# Fitting an antibody to a MerR family transcriptional regulator

How does an antibody grip a surface where greasy side chains sit among charged and polar ones? It has to cover the hydrocarbon without stranding groups that would otherwise bond to water. That is the problem posed by the helices and loops of our target, a bacterial MerR family transcriptional regulator.

Here is the target: MIRKERLPVLEGLVLEEDYSLTLRQICRICTVHTEHILELVEEGILEPTGTTVEQYRFRVDSLRRVQVSCRLQQDLGINLAGVALAVDLLEEIEQLRSRLGFEESD

And here is the starting antibody Fv: VH: QVQLKQSGAELMKPGASVKISCKATGYTFTFELIEWVKQRPGHGLEWIGEINLRTGFTNYNEKFKGKATLTADTSSNTAYMQLSSLTSEDSAVYYCARLSIILEDEEIFLPLDFWGQGTSVTVSS VL: DIQLTQSPASLSASVGETVTITCRASGNIDNELAWYQQKQGKSPQLLVYNANLLADGVPSRFSGSGSGTQYSLKINSLQPEDFGNYYCQHDYGTRYTFGGGTKLELK

Predicted structure:
Amino acid sequence: MIRKERLPVLEGLVLEEDYSLTLRQICRICTVHTEHILELVEEGILEPTGTTVEQYRFRVDSLRRVQVSCRLQQDLGINLAGVALAVDLLEEIEQLRSRLGFEESD
Amino acid sequence: QVQLKQSGAELMKPGASVKISCKATGYTFTFELIEWVKQRPGHGLEWIGEINLRTGFTNYNEKFKGKATLTADTSSNTAYMQLSSLTSEDSAVYYCARLSIILEDEEIFLPLDFWGQGTSVTVSS
Amino acid sequence: DIQLTQSPASLSASVGETVTITCRASGNIDNELAWYQQKQGKSPQLLVYNANLLADGVPSRFSGSGSGTQYSLKINSLQPEDFGNYYCQHDYGTRYTFGGGTKLELK
Repeated sequence: MIRKERLPVLEGLVLEEDYSLTLRQICRICTVHTEHILELVEEGILEPTGTTVEQYRFRVDSLRRVQVSCRLQQDLGINLAGVALAVDLLEEIEQLRSRLGFEESD
Repeated sequence: QVQLKQSGAELMKPGASVKISCKATGYTFTFELIEWVKQRPGHGLEWIGEINLRTGFTNYNEKFKGKATLTADTSSNTAYMQLSSLTSEDSAVYYCARLSIILEDEEIFLPLDFWGQGTSVTVSS
Repeated sequence: DIQLTQSPASLSASVGETVTITCRASGNIDNELAWYQQKQGKSPQLLVYNANLLADGVPSRFSGSGSGTQYSLKINSLQPEDFGNYYCQHDYGTRYTFGGGTKLELK
């Protein structure tokens, strides 16, 4: 890609999966505190590469996971273990629907 | 085209307050942070703080807490900065700026790529 | 906070010359450094991000380099439109921090 693109985020944005975000970038894009992202990492909801917090790199699909996690916590008040399960199940549903040719849900 | 349009120049008296605006127009984004920067002759550029236009979340440079107050009007995509208790040290050009999202080499970059035209604030002494 | 020190503070050069501006960070910033050009009466414009990547539309005579704590902006074959002020800026793990600026003037 010769030209760099400006893309919308937090709306199910389609980005190439090989792009990565730093901890600061994911916090800014998602408008969340560092502590919240680190809790998602500790629970396994986010799986960055890197050995130190400063070296963390997050896949672009992490943006969706953060968005969904925040909505689940706010709307349902469930603990992080429940959020982890719900996020995994929601993504499995999306994957199955894509295989069947259904439109992706909002 | 993304554009940031700022309100016009202000001539103020010491001790007053001023509110300047920054309206985002052009391409519609979900990435909604607006950064504010002060430029005083001889002092270069200083970051004041940032605001998310959708959530109202703010983050301030500690130096500007109590001096600057950032607010937003989501319906008009407009950020505001209020400067209180003006002194001659507040005489400056104030810019709003916005991150771009650049995709390159399997990485995402968020540079301050979009800048408003600046708002000159002059505080008479 | 990690501070940025630019040098030189001012520089005189002729059209066609090659100049280099340096920016030293007080700690490692892992290439999270940008360069801006600001012409008189105008807003800053992004030239370089991530130390060495050119922003869209920036002529190839501009190049950035460096790593860790030492960074440079090089301008080959100066053009009349290149005179003005240049700032480095980092956002590594903290708020935005700008260097003191370098004024590039026509000799």

Antibody residues carry HC for heavy chain or LC for light chain, and unprefixed residues belong to the target. Numbering is sequential along each chain. Every structure and binding outcome here is computed, with no affinity measurement behind it.

## 1. HC Phe31Tyr

With HC Phe31Tyr, predicted binding comes out about equal to that of the starting design. The phenylalanine, in CDR-H1, rests against Ile29. Tyrosine keeps that contact, reaches Val9 and hydrogen-bonds to the Arg28 backbone, while HC Ile101 also meets Val9. These additions bring no clear benefit, so we keep the starting design.

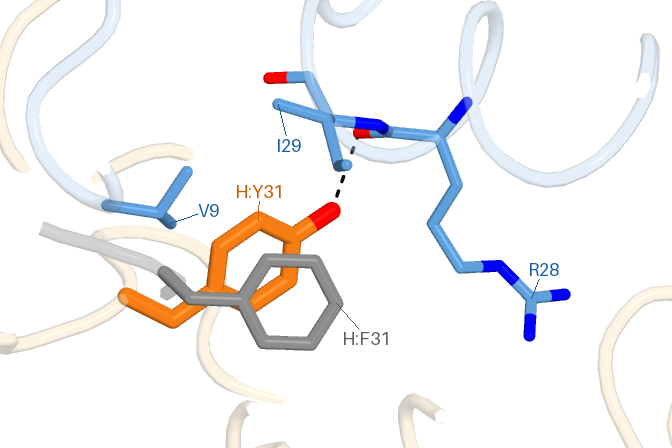
HC Phe31Tyr, with the old side chain gray, the new one orange, and target Val9, Arg28 and Ile29 blue. The close-ups each come from a single predicted structure, whose polar contacts are dashed; the discussion ignores those that don't recur across predictions.

## 2. HC Phe57Tyr + HC Leu110Ser

Here we examine HC Phe57Tyr + HC Leu110Ser, and predicted binding is diminished. Originally, the CDR-H2 phenylalanine lies against Thr31 and His33, and the CDR-H3 leucine against Gln25 and Ile29. The variant cannot be placed reliably. Trading leucine for a small polar residue may uncover Ile29, but either mutation could be responsible.

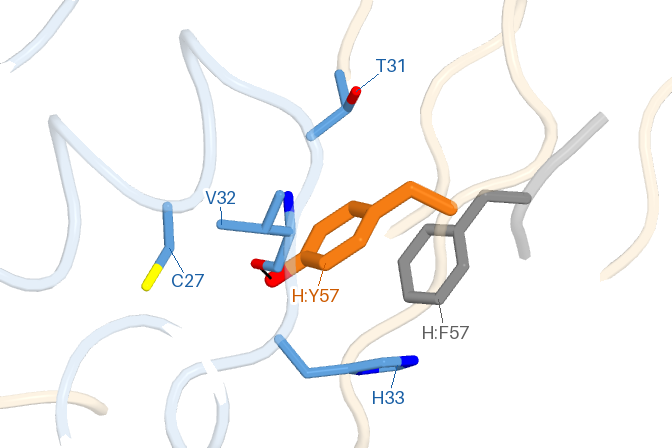
HC Phe57Tyr beside target Cys27, Thr31, Val32 and His33.

## 3. HC Phe57Ala + HC Ile108Val

The consequence of HC Phe57Ala + HC Ile108Val is preserved binding in the prediction. Alanine retains Thr31 but gives up His33. Valine, in CDR-H3, loses Tyr19 while keeping Leu21 and the backbone hydrogen bond to Gln25. Some trimming seems tolerable, but neither mutation goes forward.

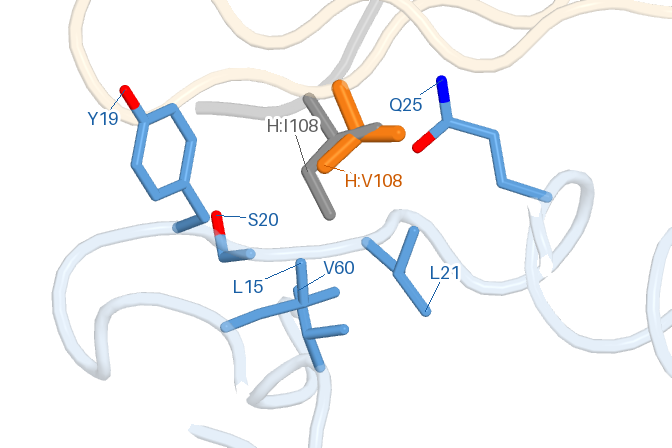
HC Ile108Val among target residues including Tyr19, Leu21 and Gln25.

## 4. HC Phe29Trp + LC Asp91Thr

For HC Phe29Trp + LC Asp91Thr, note that computed binding stays put. The larger CDR-H1 ring leaves Arg6 and only grazes Leu7 and Pro8. In CDR-L3, an aspartate brushing Arg24 becomes a threonine resting on Arg28. The antibody shifts: HC Asn52 loses its hydrogen bond to Thr31, HC Leu33 gains Ile29, and HC Phe57 exchanges His33 for Cys70. Gains and losses may cancel, and the starting design stands.

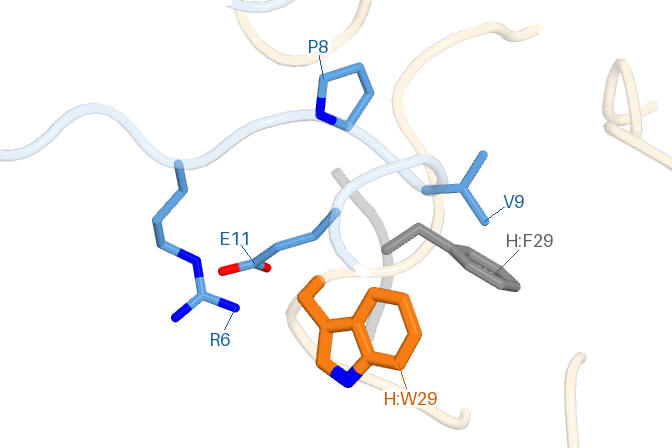
HC Phe29Trp near target Arg6, Pro8, Val9 and Glu11, with the old binder laid onto the new pose.

## 5. HC Phe109Thr

As a result of HC Phe109Thr, predicted affinity falls. This CDR-H3 ring only skims Gln25, and the variant has no dependable pose, so contacts do not explain the loss. Perhaps the ring supports the loop's shape.

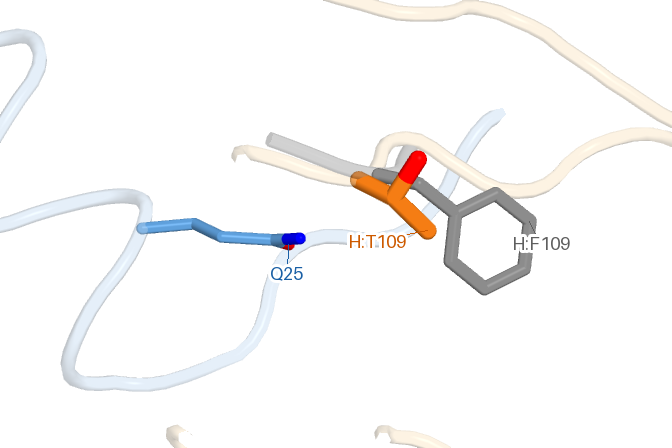
HC Phe109Thr beside target Gln25.

## 6. HC Asn52Gln + LC Asp91Phe

With HC Asn52Gln + LC Asp91Phe, modelled binding comes out weaker than for the best design so far. The CDR-H2 asparagine hydrogen-bonds to Thr31, and the aspartate lightly touches Arg24. Their replacements' contacts are uncertain. A longer amide might misalign the bond, or removing an acid near target arginines might be costly.

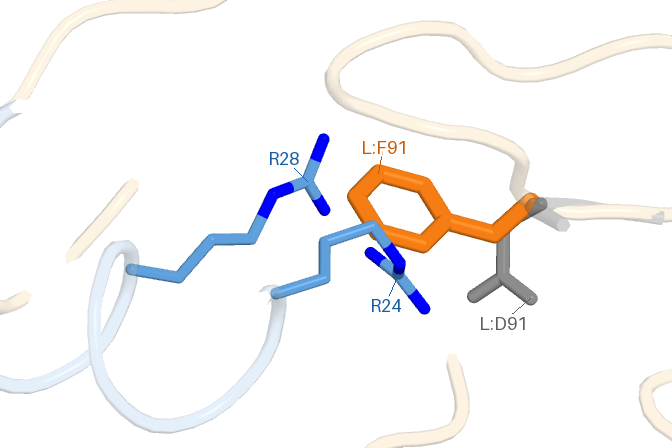
LC Asp91Phe near target Arg24 and Arg28, with the variant laid onto the earlier pose.

## 7. HC Leu110Gly

Here we examine HC Leu110Gly alone, and expected binding is diminished. Leucine covers Gln25 and Ile29, whereas glycine has no side chain to offer. No trustworthy pose emerges, but the result, like that of the serine variant, suggests this helical patch needs hydrophobic bulk.

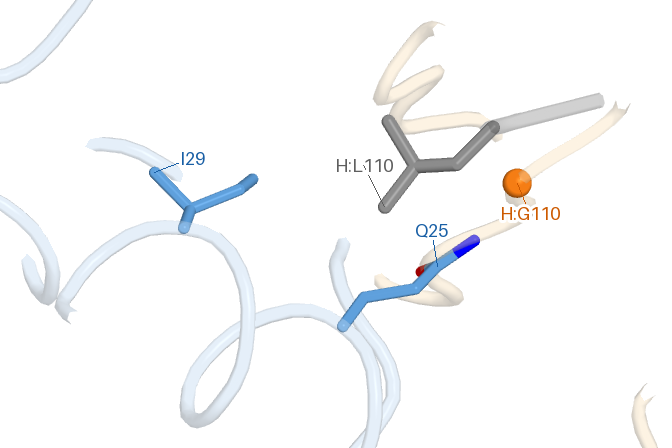
HC Leu110Gly near target Gln25 and Ile29, with the variant laid onto the earlier pose.

## 8. HC Ser100Asp + LC Tyr49Trp

The predicted consequence of HC Ser100Asp + LC Tyr49Trp is weakened binding. The CDR-H3 serine has no steady partner, while the framework tyrosine touches and hydrogen-bonds to Lys4. The new arrangement is unresolved. Tryptophan lacks the hydroxyl, which may matter, although the added charge could also disturb CDR-H3.

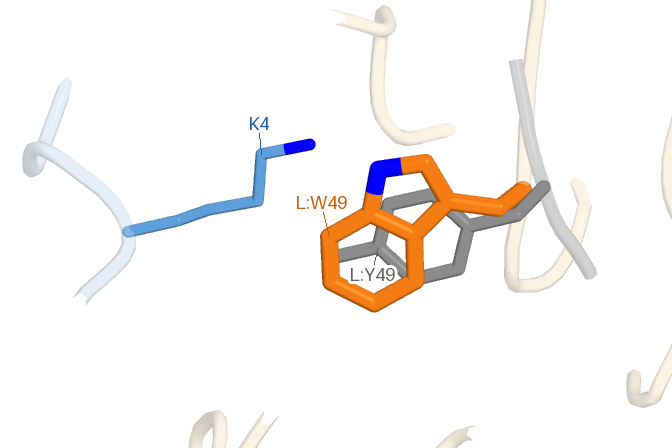
LC Tyr49Trp beside target Lys4.

## 9. HC Glu104Asp + LC Asp56Gln

For HC Glu104Asp + LC Asp56Gln, note that predicted binding goes up. The CDR-H3 glutamate grazes Lys4 and Tyr19, the shorter aspartate only Tyr19, and neighboring HC Leu103 gains Leu13. LC position 56, in CDR-L2, has no lasting contact before or after. Better loop packing or one fewer negative charge might help, but the contacts settle little. We carry both mutations forward.

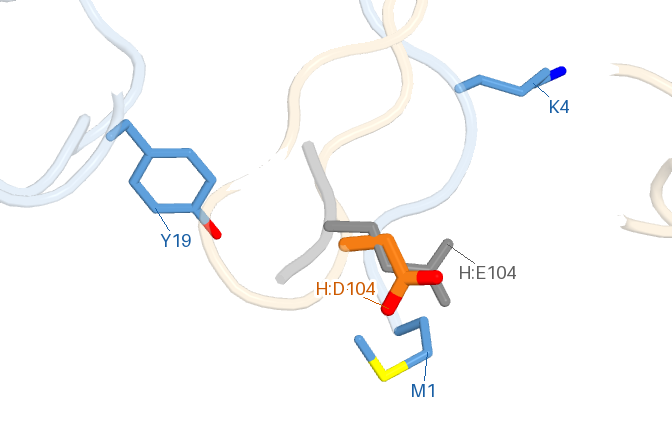
HC Glu104Asp beside target Met1, Lys4 and Tyr19.

## 10. HC Phe57Met + HC Glu107Leu

As a result of HC Phe57Met + HC Glu107Leu, computed affinity drops. In the best design so far, the ring spans Thr31, Val32 and His33. Flexible methionine keeps only Thr31, the pose moves, and HC Asn52 loses its packing there. HC position 107 merely brushes Tyr19 either way. Reduced CDR-H2 contact is a plausible cause, though not an isolated one.

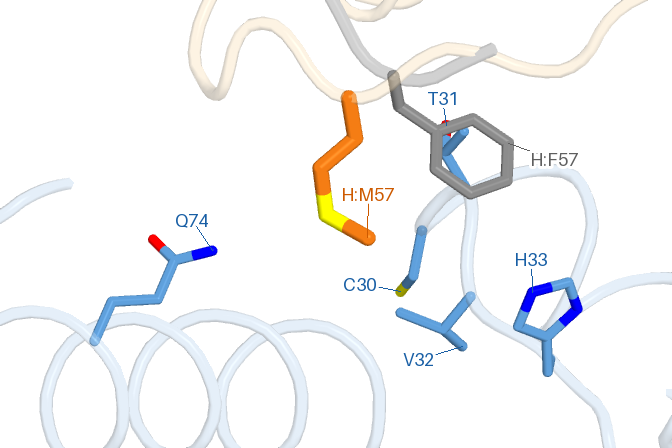
HC Phe57Met among target residues including Thr31, Val32 and His33.

## 11. HC Phe29Ser + HC Thr30Pro

With HC Phe29Ser + HC Thr30Pro, predicted binding comes out weaker. The phenylalanine now has no steady contact, and serine only grazes Val9. Proline surrenders threonine's hold on Val9 and scarcely reaches Gln67. In the shifted pose, HC Phe31 gains Cys30, Leu63 and Gln67, while HC Phe57 loses His33. Proline's restricted backbone or the missing ring may distort CDR-H1.

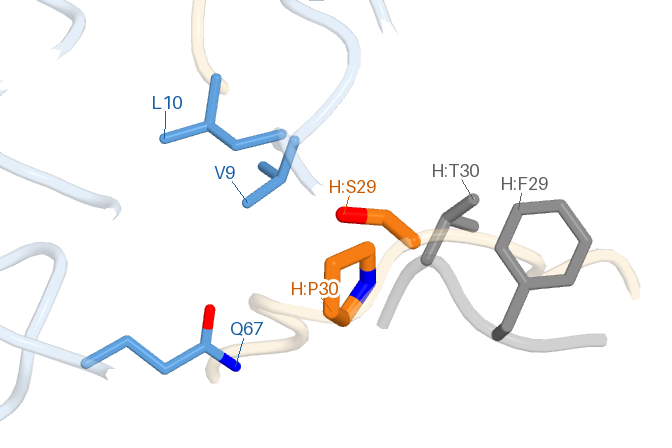
HC Phe29Ser + HC Thr30Pro near target Val9, Leu10 and Gln67, with the old binder laid onto the new pose.

## 12. HC Asn59Ser + HC Arg98Tyr

Here we examine HC Asn59Ser + HC Arg98Tyr, and predicted binding is greatly diminished. The CDR-H2 asparagine leans on His33, the arginine has no stable target contact, and the variant cannot be confidently positioned. Contacts hardly explain so large a loss. The arginine may help organize the base of CDR-H3.

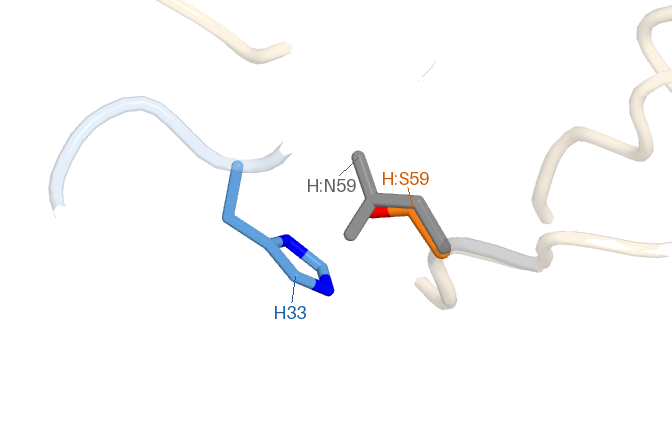
HC Asn59Ser near target His33, with the variant laid onto the earlier pose.

## 13. HC Ile108Pro + LC Tyr96His

The modelled consequence of HC Ile108Pro + LC Tyr96His is sharply weakened binding. Isoleucine nestles against Tyr19, Leu21 and Gln25, bonding to the last through its backbone. The CDR-L3 tyrosine now only skims Arg28. We have no reliable new pose, but proline, unlike the valine tolerated earlier, removes the backbone NH and could disrupt that bond. Histidine may contribute too.

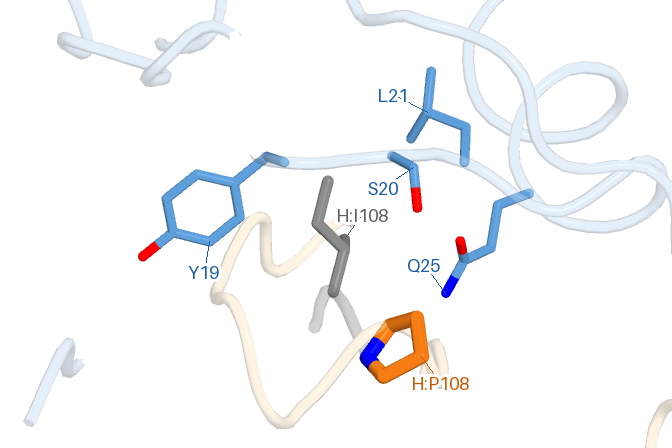
HC Ile108Pro near target Tyr19, Ser20, Leu21 and Gln25, with the variant laid onto the earlier pose.

## 14. HC Phe31Tyr + HC Leu33Val

As a result of HC Phe31Tyr + HC Leu33Val, predicted affinity is gained. Where phenylalanine lacks a steady partner, tyrosine meets Ile29, Leu63 and Gln67 and hydrogen-bonds to the Arg64 backbone. HC position 33 moves from Thr31 to Ile29. As the antibody resettles, HC Asn52 bonds to the Ile29 backbone, HC Ile101 gains Ile29, HC Phe57 trades His33 for Cys70, and HC Leu103 loses Leu15.

Recall that tyrosine alone makes little difference in the starting design. The smaller valine may let it sit differently, though the background has also changed. Both mutations join the best design so far.

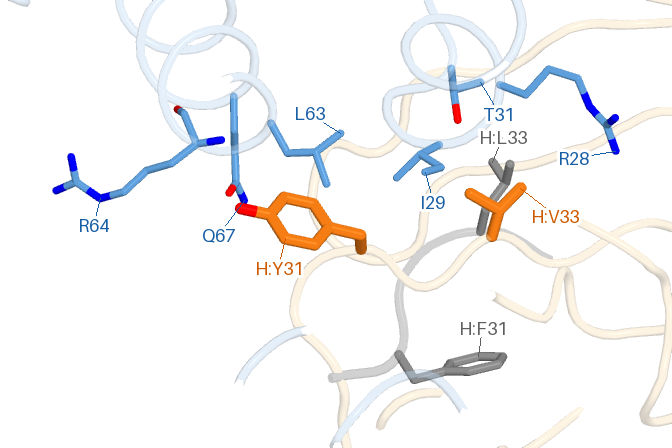
HC Phe31Tyr + HC Leu33Val near target Ile29, Thr31, Leu63, Arg64 and Gln67, with the old binder laid onto the new pose.

## 15. HC Phe57Val + HC Leu99Gln

With HC Phe57Val + HC Leu99Gln, computed binding comes out weaker. Valine retains Thr31, Val32 and Cys70 but loses Gln74. The CDR-H3 leucine lies across Arg28 and Ile29, whereas glutamine hardly reaches Arg28. A shift brings HC Thr55 onto Gln67 and Cys70 but separates HC Ile101 from Leu7 and HC Ile108 from Tyr19. Lost hydrophobic cover may be the cost, and we keep neither mutation.

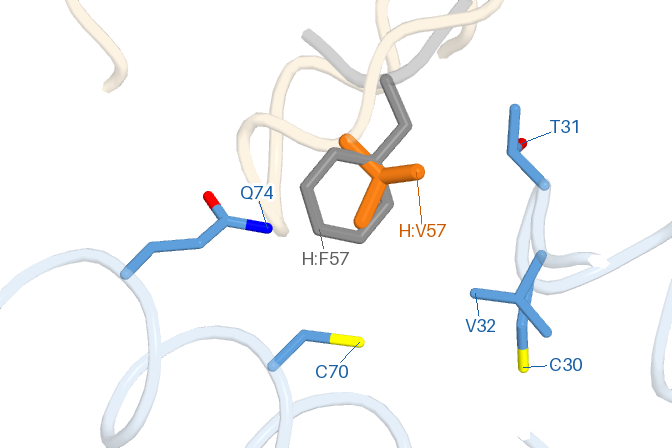
HC Phe57Val beside target Cys30, Thr31, Val32, Cys70 and Gln74.

## 16. HC Phe57Leu

Here we examine HC Phe57Leu, and predicted binding is enhanced. Leucine keeps Thr31 and Cys70 while releasing Val32 and Gln74. HC Thr55 gains Gln67, and HC Leu103 loses Leu13. This mutation earns the credit alone, although the new side chain touches less. Its shape may let CDR-H2 settle more comfortably in this pose, and we keep it.

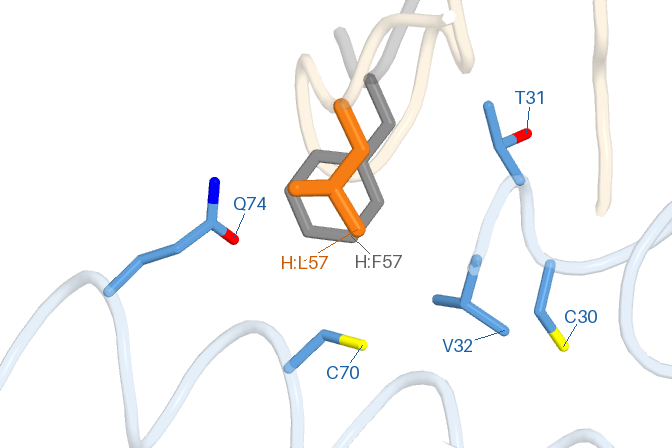
HC Phe57Leu beside target Cys30, Thr31, Val32, Cys70 and Gln74.

## What this target wants

The best design overall carries HC Phe31Tyr + HC Leu33Val + HC Phe57Leu + HC Glu104Asp + LC Asp56Gln. It is predicted to bind far better than the start, with a confidently modelled interface.

Its sequence is: VH: QVQLKQSGAELMKPGASVKISCKATGYTFTYEVIEWVKQRPGHGLEWIGEINLRTGLTNYNEKFKGKATLTADTSSNTAYMQLSSLTSEDSAVYYCARLSIILDDEEIFLPLDFWGQGTSVTVSS VL: DIQLTQSPASLSASVGETVTITCRASGNIDNELAWYQQKQGKSPQLLVYNANLLAQGVPSRFSGSGSGTQYSLKINSLQPEDFGNYYCQHDYGTRYTFGGGTKLELK

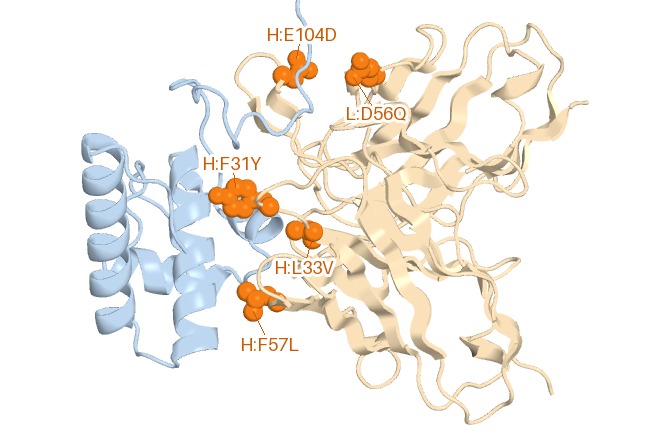
The final complex, with the target pale blue, the binder pale orange and the mutated side chains as orange spheres.

The predictions favor hydrophobic cover from CDR-H3: HC Leu99, HC Ile101 and HC Leu110 around Ile29, and HC Ile108 against Tyr19 and Leu21, its backbone bonded to Gln25. Alongside, they favor HC Tyr31, paired with the compact HC Val33, reaching the Arg64 backbone, and a medium-sized aliphatic residue, HC Leu57, against Thr31 and Cys70.

Polar partners complete the modelled interface. HC Asn52 hydrogen-bonds to Thr31 and LC Tyr49 to Lys4, while HC Asp104, LC Glu32 and LC Asp91 form salt bridges with Lys4, Arg24 and Arg28, respectively.

The clearest things to avoid are stripping the side chain from HC Leu110 and replacing the ring of HC Phe109 with a small polar group. Less certainly, because the mutations come in pairs, the predictions disfavor proline at HC positions 30 and 108, a polar residue at HC position 99, and replacing HC Asn52, HC Asn59, HC Arg98 or LC Tyr49. Throughout, they reward a good fit more consistently than extra contacts.